Engineer: The target is a baseplate protein J-like domain-containing protein from Sphingomonadales: MRKEQAILTQLEGIPASYPAVEGVTGSALAVAWQRIEYHIAFRYTPRSVEWRVLSTGCEFIPPLAPVTGIEIQVGDDAPYSPETGPLGGYILPCGLVTITGSVGAGPAPAAVLEAVRRYAKYIESGSKLPVGVNRFSSGDADVSIRGDQVSPSMAMANSGAGDLLRPFRRVF

The starting design is a 71-residue minibinder: HHHHGDAEVVVETYDDGLIIWTLTYPDGREVVFAPPAPDEDDPDYELTIRFTEPDKNGKPMIEQTWTRLNN

Computed backbone of the complex, before any changes:
């Protein structure tokens, strides 16, 4: 989808906190929520978003759901609410479009909460072995993830979270 | 210029493919996040992730940029 939609950038806020899951706290909770939300392309905690899109005038399907607020701005024109299209997306004008809004709404289904618990417990267990540690400063350099990085699919499987999440994955 | 925007970033990589970033700001605040990975089946794009300056309310933001590779 992204390679055919010409999304140039996505800004996504980091929630200050995530829904509680019994028996899990701290960084393991945050990591588990983030990995699961990326895996299913669905957000259960509200956050701000911005997309900059080079639009061909076709319907825009946001890469994140659920959209809880959205406005479009072209150049210096006043922002406006877009019309929805037949695919459940939004109709954009042609050209460079800035889309601002919010995504994320609960409550999370019980199966997702259990997936979060399993993933977080896997993280806390220390079953995985570290293979690298790098340190740098965020203010002076980009931090890039390239196609040569290891896929996180093993953690999703090893934790048992992946089995619960298939009905919730948005198809891409 | 204010130095508060710089964070020490520690990236931990694990043998199961998990990557965890821990950002520690000068004031001691910690942000932990496990970033998305590029889709290896899409060799036409490179994904770049930046930690942007916080928004006007001090909330941290993640910028993702997809760049089409010219080959």
């Amino acid at each position: 989808m992204r390679k055919e939609q010409a999304i140039l950038t996505q800004l996504e806020g980091i929630p200050a906190s995530y829904p509680a899951v019994e028996g899990v706290t701290g960084s393991a909770l945050a990591v588990a929520w983030q990995r699961i939300e990326y895996h299913i392309a669905f957000r259960y905690t509200p956050r701000s978003v911005e997309w900059r899109v080079l639009s061909t005038g076709c319907e825009f399907i946001p890469p994140l759901a659920p959209v809880t607020g959205i406005e479009i701005q072209v150049g210096d024109d006043a922002p406006y609410s877009p019309e929805t299209g037949p695919l459940g997306g939004y109709i954009l004008p042609c050209g460079l479009v800035t889309i601002t809004g919010s995504v994320g709404a609960g409550p999370a289904p019980a199966a997702v909460l259990e997936a979060v618990r399993r993933y977080a417990k896997y993280i806390e267990s220390g079953s995985k072995l570290p293979v690298g540690v790098n340190r740098f400063s965020s203010g002076d350099a980009d931090v890039s993830i390239r196609g040569d990085q290891v896929s996180p699919s093993m953690a999703m499987a090893n934790s048992g979270a992946g089995d619960l999440l298939r009905p919730f994955r948005r198809v891409f | 210029h204010h130095h508060h925007g710089d964070a020490e970033v520690v990236v931990e990589t694990y043998d199961d493919g998990l990557i965890i970033w821990t950002l520690t700001y000068p004031d001691g605040r910690e942000v932990v996040f496990a970033p998305p990975a590029p889709d290896e089946d899409d060799p036409d794009y490179e994904l770049t992730i930046r930690f942007t300056e916080p928004d006007k309310n001090g909330k941290p933001m993640i910028e993702q940029t997809w760049t089409r590779l010219n080959n």

Where does it sit?

Analyst: All structures and outcomes here are computed predictions, not measurements. The binder pairs its backbone with several target strands: strand 1 runs along target V131 to F136, strand 4 meets target V143, and strand 5 follows target L8 to E12. Strand 3 and the loop after it lie against the target helix carrying Q34, R35 and Y38.

Engineer: What does L23->I/T52->A do? Binder L23, in strand 2, has no lasting target contact, and loop residue T52 only grazes target L11.

Analyst: The mutant ranks higher and becomes the incumbent, the design that further edits build on. Neither position changes its contacts. Binder V9 shifts from target F136 to A141, and binder R50 loses its salt bridge to target D142. None of this clearly explains the gain.

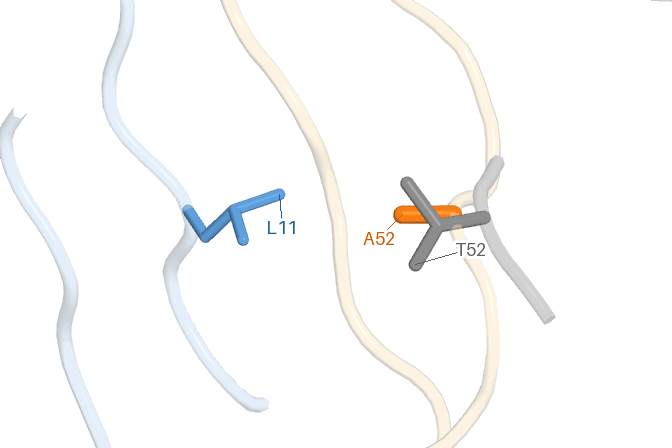
T52->A near target L11, with the old side chain gray, the new one orange and target residues blue. Here and below, any dashes link polar atoms that lie close in one sampled model; the text follows the consensus of the predictions, so the two can differ.

Engineer: And G17->P, in strand 2, where glycine brushes target S153?

Analyst: The rank hardly moves, so the incumbent stays. Proline rests against target S153, but binder D15 loses a backbone hydrogen bond to target L129. Gains and losses may cancel.

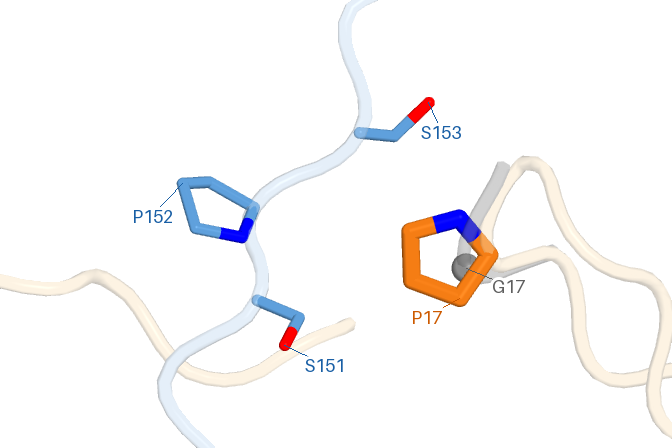
G17->P beside target S151, P152 and S153.

Engineer: How about K59->Q? That loop lysine has no regular partner on the target.

Analyst: The modelled interface improves, and the edit is kept. Glutamine lies against target G13, I14 and R47 and hydrogen-bonds to the backbone and side chain of target S48. The benefit could come from those contacts, or simply from removing a positive charge near target R47.

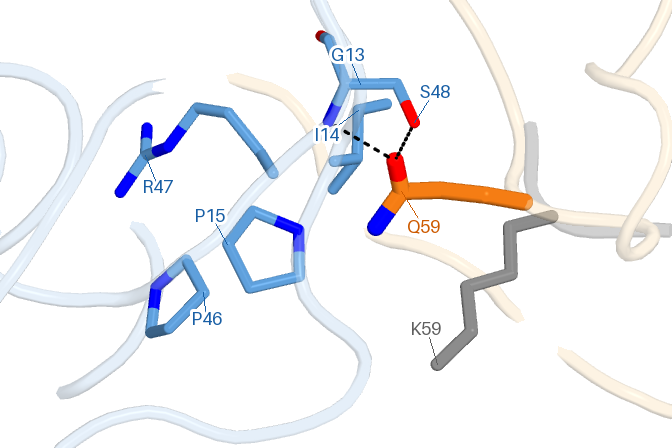
K59->Q among target G13, I14, R47 and S48.

Engineer: In the same loop, binder D55 hydrogen-bonds to target S48. What about D55->T?

Analyst: It ranks lower, so aspartate remains. Threonine makes no lasting contact. Its short, branched side chain probably cannot reach the serine as the carboxylate does.

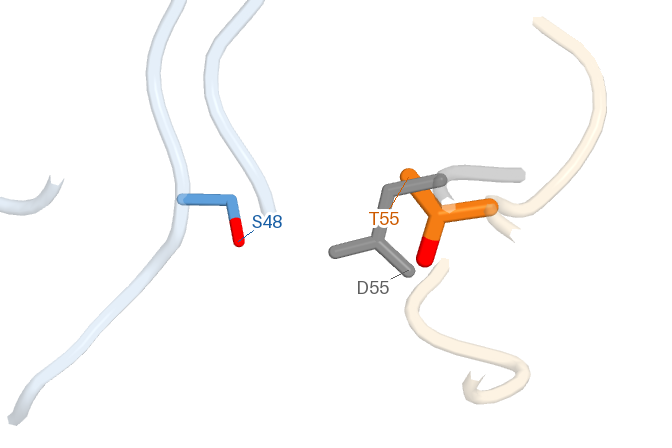
D55->T with target S48.

Engineer: Take Q59->N/E63->Q. Binder Q59 meets target G13, I14, R47 and S48, and E63, in strand 5, leans on target L11.

Analyst: This is about level with the incumbent and is not adopted. Binder Q63 still meets target L11, while N59 only skims target I14 and A16. The bonds from position 59 to target S48 thus look dispensable, though a new salt bridge from binder E40 to target R35 could be compensating.

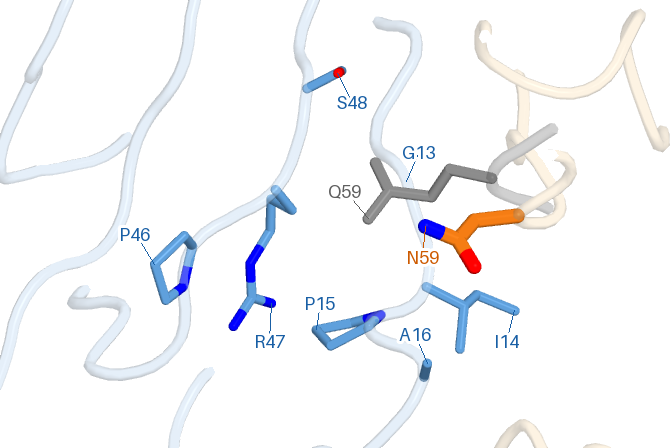
Q59->N with target I14, A16, R47 and S48.

Engineer: What of T13->M, in strand 1? Threonine touches target V131, and its backbone bonds to target V131 and G132.

Analyst: The standing is much the same, and threonine stays. Methionine keeps the backbone bonds and reaches target G132 and V150. The pairing seems to matter more here than the side chain.

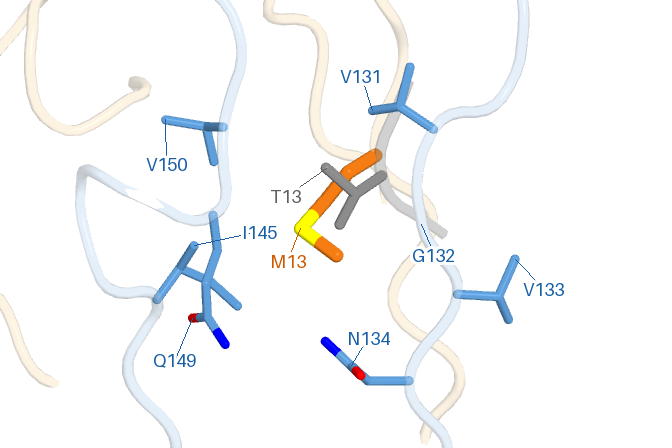
T13->M near target V131, G132 and V150.

Engineer: How does V9->H/I62->K/L69->R fare? Binder V9, in strand 1, pairs with target F136 and touches S138 and A141. Binder I62, in strand 5, pairs with target E12 and touches I14. Loop residue L69 grazes target R146.

Analyst: The modelled interface deteriorates sharply, and the mutant is dropped. The binder shifts, H9 and R69 hold no stable contact, and binder A7, E8 and V10 lose contacts with target S138 or R135. Binder K62 keeps its pairing and adds a salt bridge to target E12. That suggests the bulkier, more polar histidine disrupts strand 1, but no mutant isolates it.

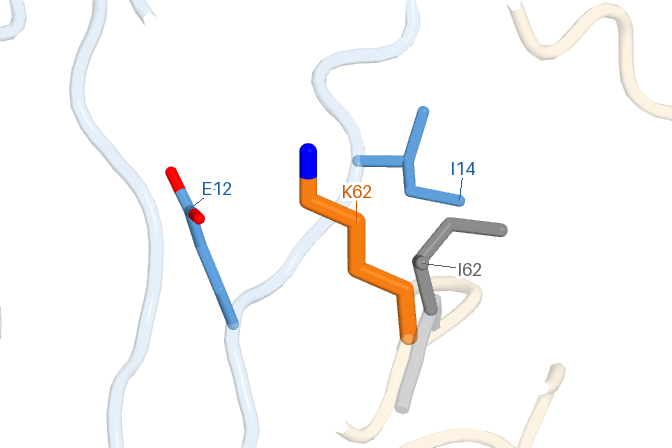
I62->K beside target E12 and I14.

Engineer: And G5->H? This loop glycine bonds through its backbone to target S138.

Analyst: There is no real difference in rank, so glycine is retained. Histidine has no steady partner, which suggests the lost bond contributes little.

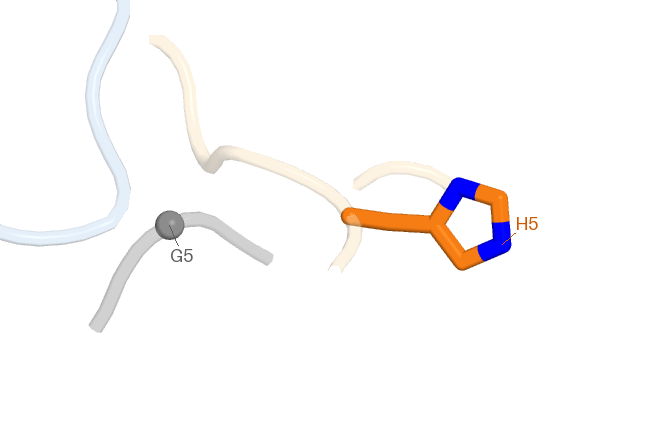
G5->H, with the old binder laid onto the new pose and no target residue near enough to draw.

Engineer: Binder P38, in a loop, sits against target I145 and V150. What follows from P38->F?

Analyst: Roughly a tie, leaving the incumbent in place. Phenylalanine lies against target R146 instead, and binder Y45 loses its backbone bond to target G147. The larger ring appears to trade contacts without net benefit.

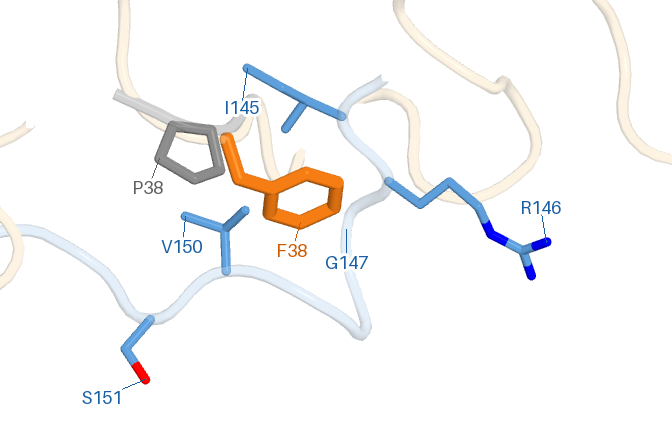
P38->F with target I145, R146 and V150.

Engineer: Further along that loop, binder D41 has no consistent contact. What does D41->V give?

Analyst: It is superior by the score and becomes the incumbent. Valine settles against target I145 and G147, and binder P36 also reaches I145. A small nonpolar group plausibly suits that surface better than a carboxylate, though shedding charge from an acidic loop may also help.

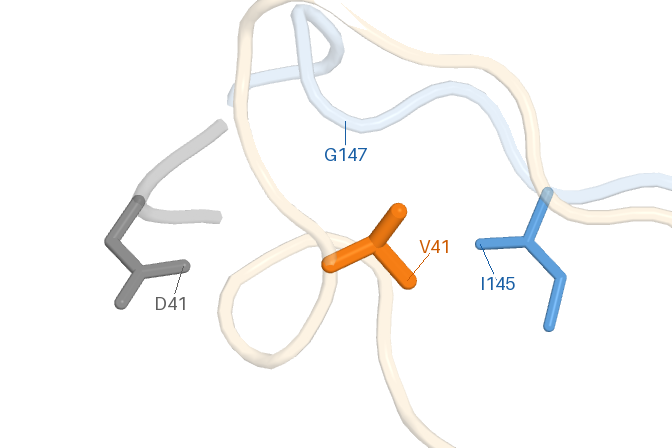
D41->V by target I145 and G147, with the old binder laid onto the new pose.

Engineer: What about Q59->N alone? The loop glutamine now touches target G13 and bonds to target S48.

Analyst: The ranking holds steady, and glutamine stays. Asparagine again just brushes target I14 and A16. Since losing the bonds costs so little, the earlier gain more likely reflects removing lysine.

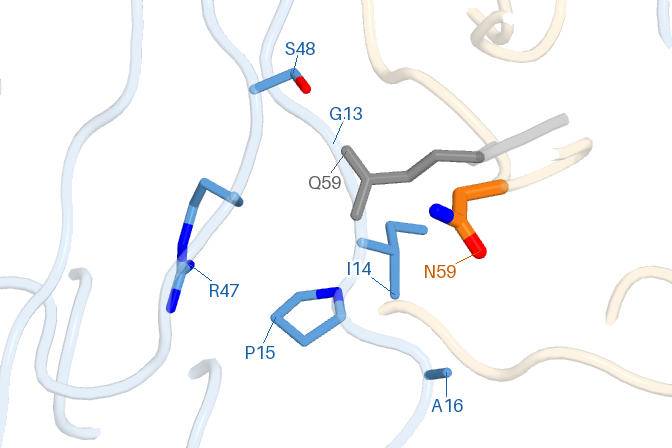
Q59->N near target G13, I14, A16 and S48.

Engineer: Consider Y14->S/E46->W. Binder Y14, in strand 1, spans target K128, L129 and P130, while E46, in strand 4, meets target S144 and R146.

Analyst: This mutant is inferior by the score and is set aside. Serine touches only target L129, and neighbouring binder D15 loses its hold on that residue. Tryptophan hydrogen-bonds to target S144 but leaves R146. Losing either the broad tyrosine ring or the acid beside an arginine could be responsible.

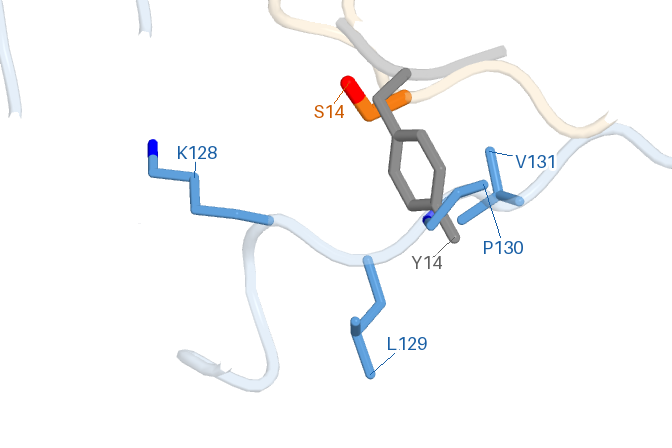
Y14->S with target K128, L129, P130 and V131.

Engineer: And D15->L/D16->L, in the next loop? Binder D15 hydrogen-bonds to target L129. Binder D16 bonds to target Y122 and M154 and touches K128.

Analyst: It comes out about even, so both aspartates remain. Binder L15 rests on target V131, and L16 only skims target Y122, P152 and S153. The contacts do not explain why losing those bonds is tolerated.

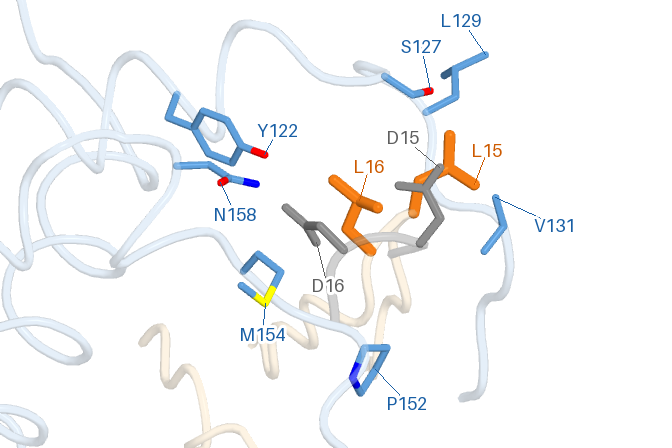
D15->L/D16->L among target Y122, L129, V131 and M154.

Engineer: Binder A7, in the loop before strand 1, pairs its backbone with target S138. What happens with A7->V?

Analyst: The rank is essentially unchanged, and alanine is kept. Valine preserves the bond and adds side-chain contact with target S138, apparently too little to matter.

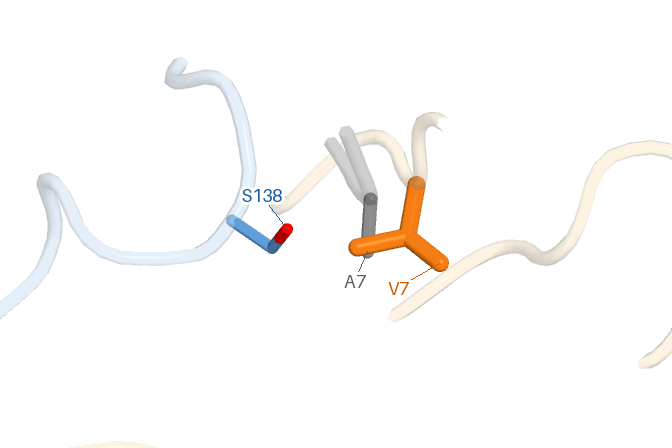
A7->V beside target S138.

Engineer: How about D42->N/L47->F/F51->L? Loop residue D42 grazes target G147. In strand 4, binder L47 pairs with target I145, and F51 lightly touches target I14.

Analyst: The mutant ranks higher and takes over as incumbent. Binder N42 and F47 keep their predecessors' contacts, while L51 meets target S138. Binder P35 and I49 gain contact with target V143 and I145 respectively, although V41 loses target I145 and G147. Strand 4 may be seated better, but no single edit can take the credit.

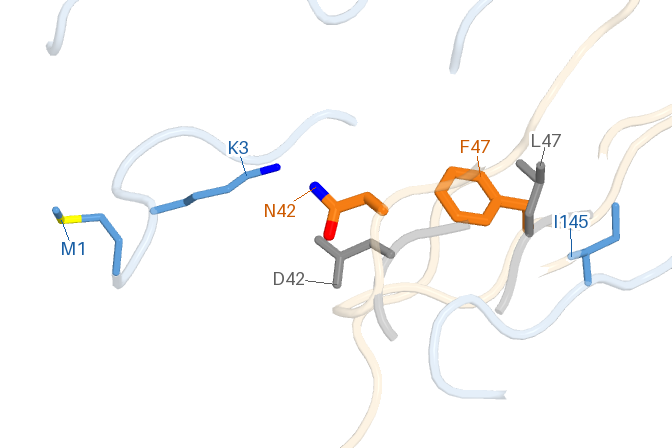
D42->N/L47->F with target M1, K3 and I145.

Engineer: Which design is best overall?

Analyst: That incumbent, carrying L23->I/D41->V/D42->N/L47->F/F51->L/T52->A/K59->Q. It ranks far higher than the start, and its interface is predicted with confidence. Its sequence is: HHHHGDAEVVVETYDDGLIIWTITYPDGREVVFAPPAPDEVNPDYEFTIRLAEPDKNGQPMIEQTWTRLNN

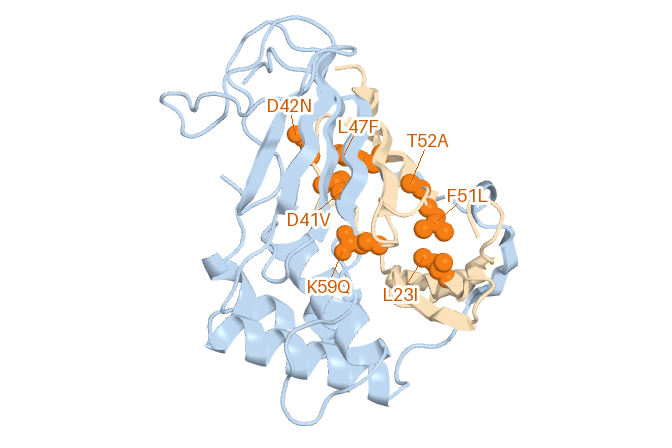
The final complex, with the target pale blue, the binder pale orange and side chains that differ from the start as orange spheres.

Engineer: So what does this target want from a binder?

Analyst: The predictions favor backbone pairing: binder 7 to 13 with target V131 to S138, binder 45 to 49 with target V143 to G147, and binder 60 to 66 with target L8 to I14.

Among binder side chains, they favor aspartate over threonine at 55, facing target S48, a neutral amide over lysine at 59, and valine over aspartate at 41. Nonpolar residues at 35, 36, 38 and 49 cover target V143 and I145. Binder N42, F47 and L51 are supported only as a group, as are I23 and A52.

More tentatively, because the evidence comes from combined edits, they favor keeping a small nonpolar residue at 9, tyrosine at 14 and glutamate at 46. Extra bulk at 5, 7, 13 or 38 brings no predicted gain. Above all, they argue against changes that pull strand 1 off the target.